User: The target is a STAS domain-containing protein from Geodermatophilaceae.

Target sequence: MMLSETVDLRFGVIRARGHLTAQGADLLRGTADSLRGSGHSRVVLDLGGVRAADASGLDVLRALRDDFAEDGGELVVQHLARLTAEPV

Starting nanobody, numbered sequentially along the chain: QVQLVESGGGMVQPGGSLRLSCAASGFSFEFYLMSWVRRAPGKGPEWVSYIFPYTGRALYADSVKGRFTISRDNAKNTLYLQMNSLKPEDTALYYCARGGTRYYRARYWGQGTQVTVSS

Predicted starting complex, target first:
């Protein structure tokens, strides 16, 4: 039920697994911030292992992307589209 | 338009307390990391604290740990900084910022509120 992550420090990639809640998005925020502090202006967030996301988690994640873009960085979010479809 | 308006600064004796407020508008406050940054006379900006949007987890600069408490009220779009046990070295212009951490600067800052701690 929780979000977990692995990090590739060489390329600035975060691979997330599990459920993307707002609490999970806050966790990813901290990890992305640390990667940015270590010199990665471009951070890749791979959501391919995420099974489900709630609206709050997606909203927090979108705000994180905005923050990265504002300072000339970039948060590239992979496999996001499959999580934003309206559930039945 | 993003607007951040700080208030609550003033002059206080060493050991005193102040509570700063920041009124936010023009964005969905509840989804953003918010921070306090200060600028002492003749110095560059120094990150003070930030608070996560949902969990409310807070991080602090070593120089303020145990004395300052950041908080937020998402229903009122307001950020707070409770400053206790104030020291002369806390004298600075205090800014509310959207985003910004110890690793990078925020783009959106308020005008600041002056805190002066003098004996």

Expert: All structures and outcomes here are computed predictions, untested by experiment.

User: The binder's P53, in CDR2, rests against target D26. Predict the effect of P53K on complex formation.

Expert: Complex formation is predicted to be disfavoured. No reliable pose emerges; proline's rigidity may help shape this loop.

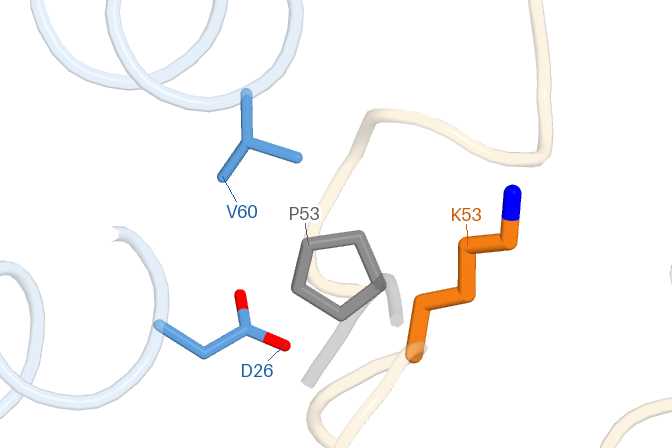
P53K near target D26 and V60, with the old side chain gray, the new orange and target residues blue. The close-ups each come from a single predicted structure, whose polar contacts are dashed; the text follows the consensus of the predictions, so the two can differ.

User: R98, in CDR3, forms a salt bridge with target E70. Would R98N tighten or loosen the grip?

Expert: Loosen it, the prediction says. The binder's placement becomes uncertain, plausibly because short, neutral asparagine cannot replace the charge pair.

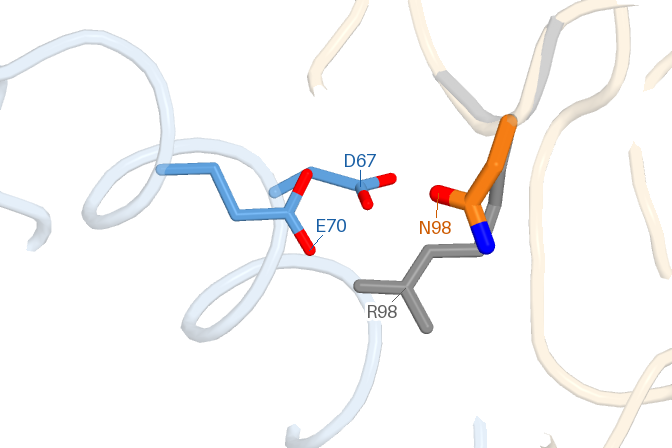
R98N overlaid on the earlier pose, with target D67 and E70.

User: F31, in CDR1, lies against target D59 and V60. Estimate whether F31D improves, impairs or maintains binding.

Expert: It is expected to roughly maintain binding, and F31 stays. The binder sits differently, with a backbone hydrogen bond between D31 and target S56 perhaps offsetting the lost packing.

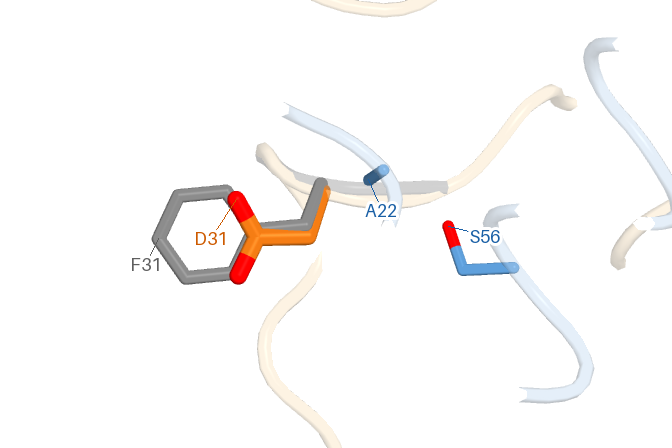
F31D with the old binder overlaid on the new pose, beside target A22 and S56.

User: Y32, in CDR1, touches target A63 and hydrogen-bonds to D66. How does Y32K affect complex formation?

Expert: It is predicted to be strongly disfavoured, with no dependable pose. A positive charge alone apparently does not suffice beside this acidic patch.

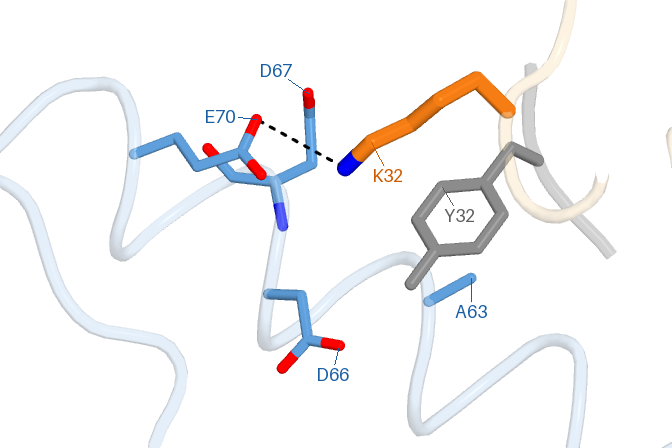
Y32K with target A63, D66, D67 and E70.

User: F52, in CDR2, covers target D26, R29 and G30. Would F52Y tighten or loosen the grip?

Expert: Tighten it greatly, as modelled, making this the best design so far. Y52 keeps that packing, and its hydroxyl hydrogen-bonds to target D33, a likely source of the gain. The binder's Y104 also bonds to D33, in place of T101, and reaches target F68, while Y54 meets target V60.

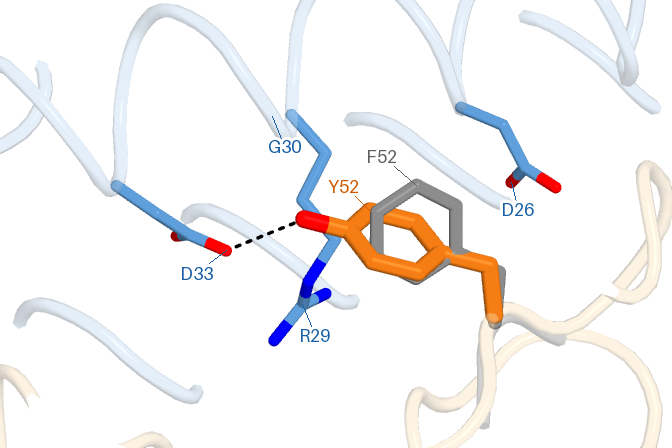
F52Y with target D26, R29, G30 and D33.

User: In that design, CDR2's Y54 touches target A22 and V60, with a backbone hydrogen bond to D26. Does Y54G improve, impair or maintain binding?

Expert: Predicted binding improves, so Y54G is carried forward with F52Y. G54 makes backbone hydrogen bonds with target Q23 and D26, and P53 reaches target V60. Glycine may let the loop settle closer, outweighing losses that include Y52's bond to target D33.

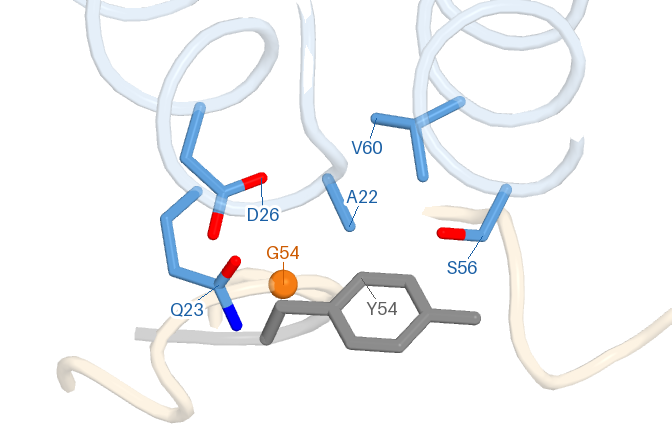
Y54G with target A22, Q23, D26, S56 and V60.

User: Predict how R98Y, replacing the arginine paired with target E70, affects complex formation.

Expert: The complex is predicted to be heavily disfavoured and has no clear arrangement. Tyrosine and asparagine both remove the charge, suggesting the salt bridge matters.

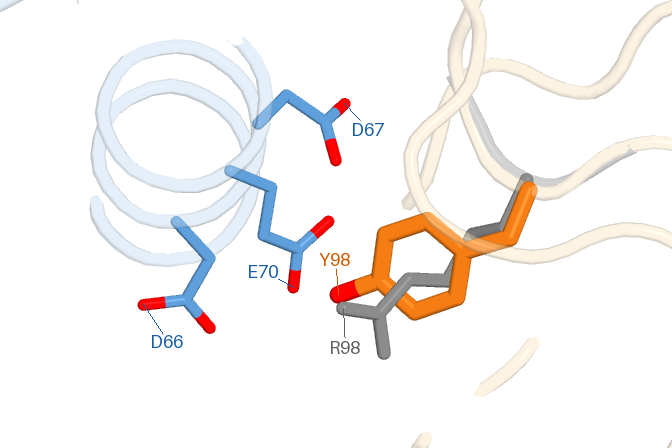
R98Y overlaid on the earlier pose, with target D66, D67 and E70.

User: F31 now contacts target S56, D59 and V60. Would F31I tighten or loosen the grip?

Expert: The computed grip loosens sharply. I31 keeps target D59 and V60 but trades S56 for A63, and Y52 loses target G30. A branched side chain may seat the binder less well than a flat ring; aspartate is tolerated, but in another pose.

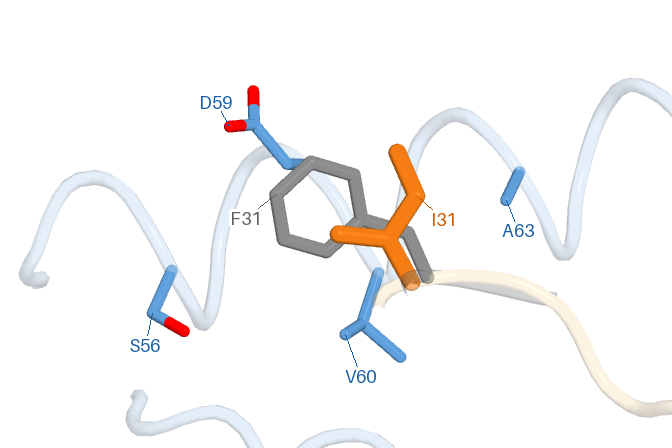
F31I with target S56, D59, V60 and A63.

User: Y32 still touches target A63 and bonds to D66. Estimate what Y32L does to binding.

Expert: It is expected to impair binding severely, leaving the pose unresolved. Leucine's side chain cannot hydrogen-bond, which probably suits this acidic surface poorly.

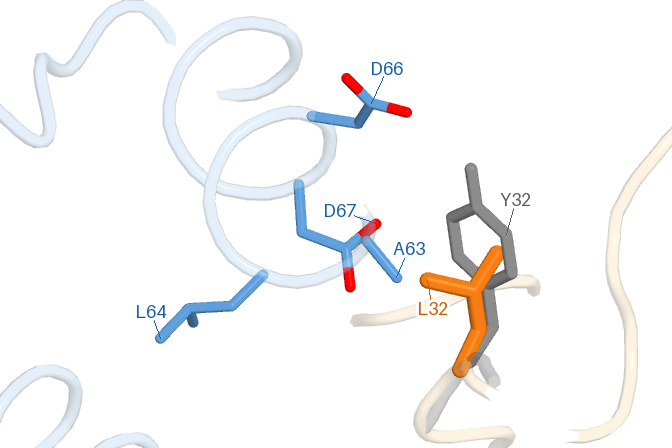
Y32L overlaid on the earlier pose, with target A63, L64, D66 and D67.

User: CDR1's L33 touches target R29, G54 bonds to target Q23 and D26, and CDR3's Y103 covers target D33, S34 and G37. Predict complex formation with L33I+G54Y+Y103V.

Expert: It is predicted to be strongly disfavoured. With simultaneous mutations and no trustworthy pose, the loss cannot be assigned to any one.

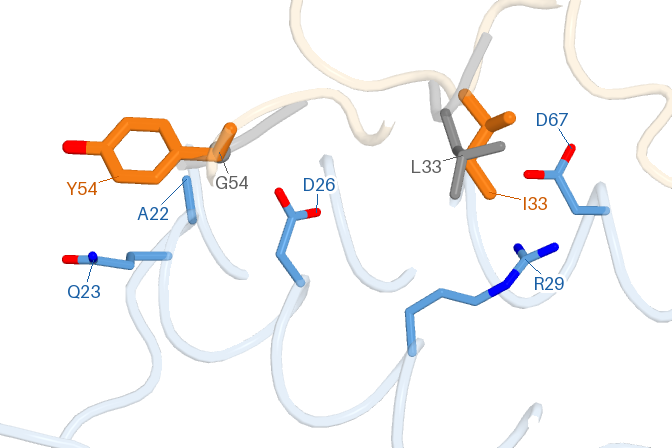
G54Y and L33I with target A22, Q23, D26, R29 and D67.

User: R107, in CDR3, leans on target E70 and hydrogen-bonds to its backbone. Would R107L tighten or loosen the grip?

Expert: Loosen it considerably, by prediction. L107 still touches E70 but lacks the hydrogen bond, and P53 leaves target D26. Arginine's charge and bonding probably supply what packing alone cannot.

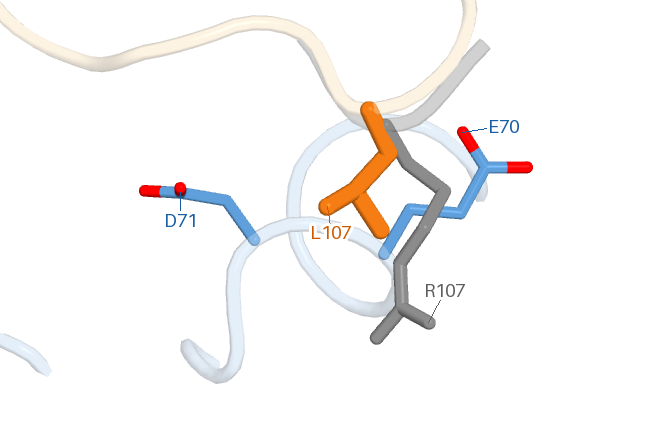
R107L with target E70 and D71.

User: G54 has backbone hydrogen bonds with target Q23 and D26. Estimate whether G54N improves, impairs or maintains binding.

Expert: It greatly impairs predicted binding. N54 touches target A22 and D26 and adds a hydrogen bond to D26, but loses the bond to Q23. Tyrosine lacks that bond too, so a side chain here may obstruct the backbone's approach.

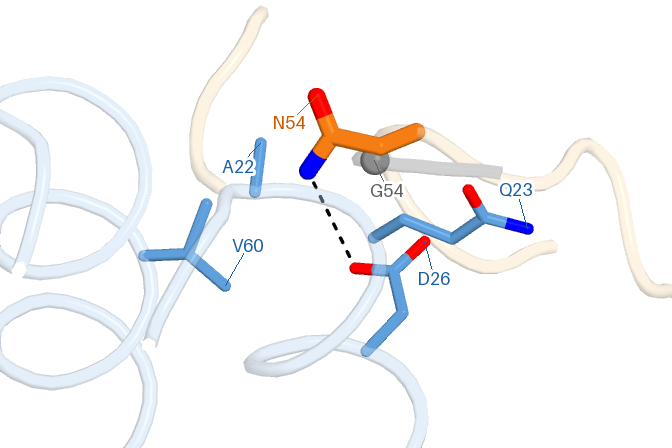
G54N with target A22, Q23, D26 and V60.

User: G99, in CDR3, only grazes target R29 and D67. What does G99S do to complex formation?

Expert: It is predicted to be disfavoured. S99 sits against target D67 and hydrogen-bonds to it, so the contacts do not explain the decline.

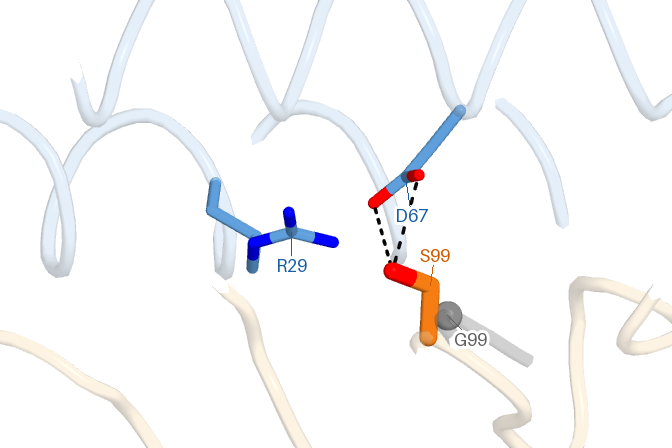
G99S with target R29 and D67.

User: Y32 contacts target A63 and D66, and Y103 covers target D33, S34 and G37. Neighbouring Y104 hydrogen-bonds to target R29 and D33 and touches R36 and D71. Would Y32R+Y103F+Y104T tighten or loosen the grip?

Expert: Tighten it, as modelled, and all three mutations join the best design so far. R32 keeps target A63 and forms a salt bridge with D67, F103 preserves the ring's contacts, and T104 retains target R36 and D71. Backbone hydrogen bonds appear from G99 to target R29 and from R105 to target D71. Arginine's reach and forked tip may offer what lysine cannot, but this trial isolates no single mutation.

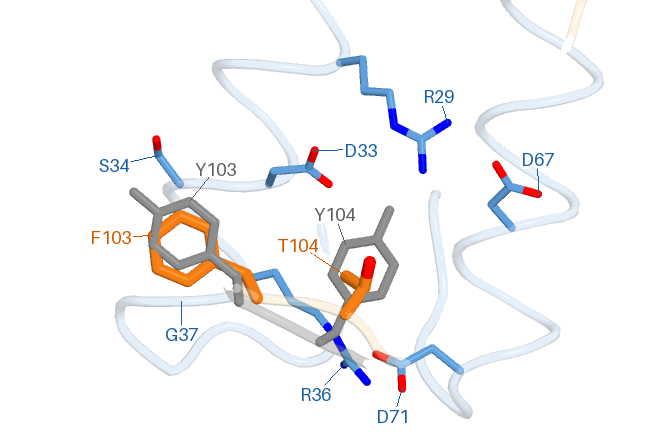
Y104T and Y103F with target R29, D33, S34, R36, G37, D67 and D71.

User: L33 meets target R29, CDR3's T101 meets target D33, and F103 covers target D33, S34 and G37. Estimate the effect of L33A+T101G+F103Y on binding.

Expert: Binding is expected to be much impaired. A33 still touches target R29, but G101 makes no lasting contact, Y103 keeps only target G37, and G99 loses its bond to R29. Thinner packing may be responsible, though the mutations' shares cannot be separated.

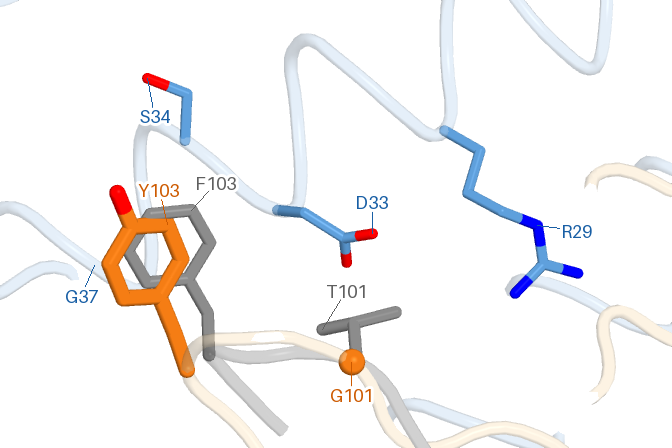
F103Y and T101G with target R29, D33, S34 and G37.

User: Would L33F alone, replacing the leucine against target R29, tighten or loosen the grip?

Expert: The predicted grip loosens markedly. F33 keeps target R29 and reaches L64, and new polar contacts form elsewhere, but F31 loses target S56 and V60, and P53 loses target D26. The larger ring may lever those residues away.

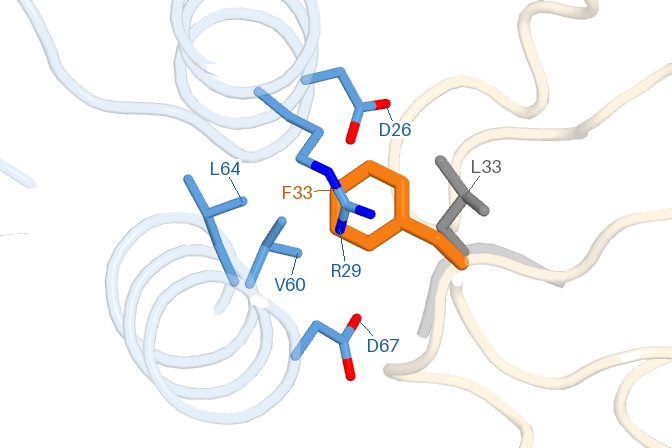
L33F with target D26, R29, V60, L64 and D67.

User: Which design is best overall, and what does this target want?

Expert: The best carries Y32R+F52Y+Y54G+Y103F+Y104T. It has a confidently modelled interface and is predicted to bind far better than the start.

Its sequence: QVQLVESGGGMVQPGGSLRLSCAASGFSFEFRLMSWVRRAPGKGPEWVSYIYPGTGRALYADSVKGRFTISRDNAKNTLYLQMNSLKPEDTALYYCARGGTRFTRARYWGQGTQVTVSS

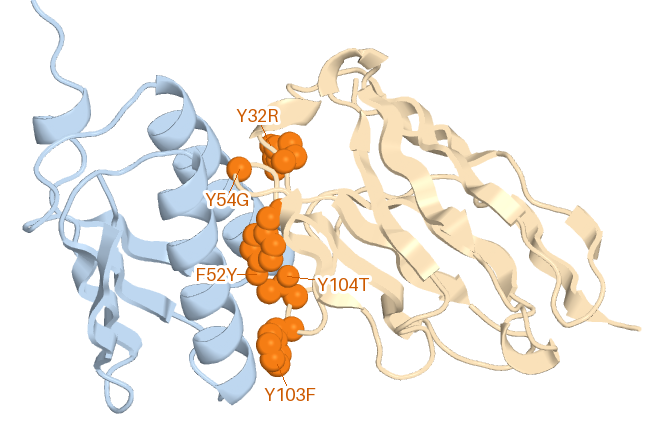
The whole final complex, with the target pale blue, the binder pale orange and side chains differing from the start as orange spheres.

The predictions favour arginines facing the target's acidic helix: binder R98 and R107 at target E70, and R32 at target D67, although R32 is supported only in combination. Nearby, they favour F31's ring against target S56, D59 and V60.

Along the target helix from A22 to G37, they favour tyrosine at binder position 52, proline at 53 and glycine at 54, with the unvaried T55 hydrogen-bonding to target D26. Medium-sized L33 suits target R29, while T101, aromatic F103 and small T104 together cover the stretch from target D33 to G37.

They disfavour neutral replacements at binder positions 98 and 107, lysine or leucine at 32, isoleucine at 31, phenylalanine at 33, lysine at 53, and the side chains tried at 54 and 99, even when these add a hydrogen bond.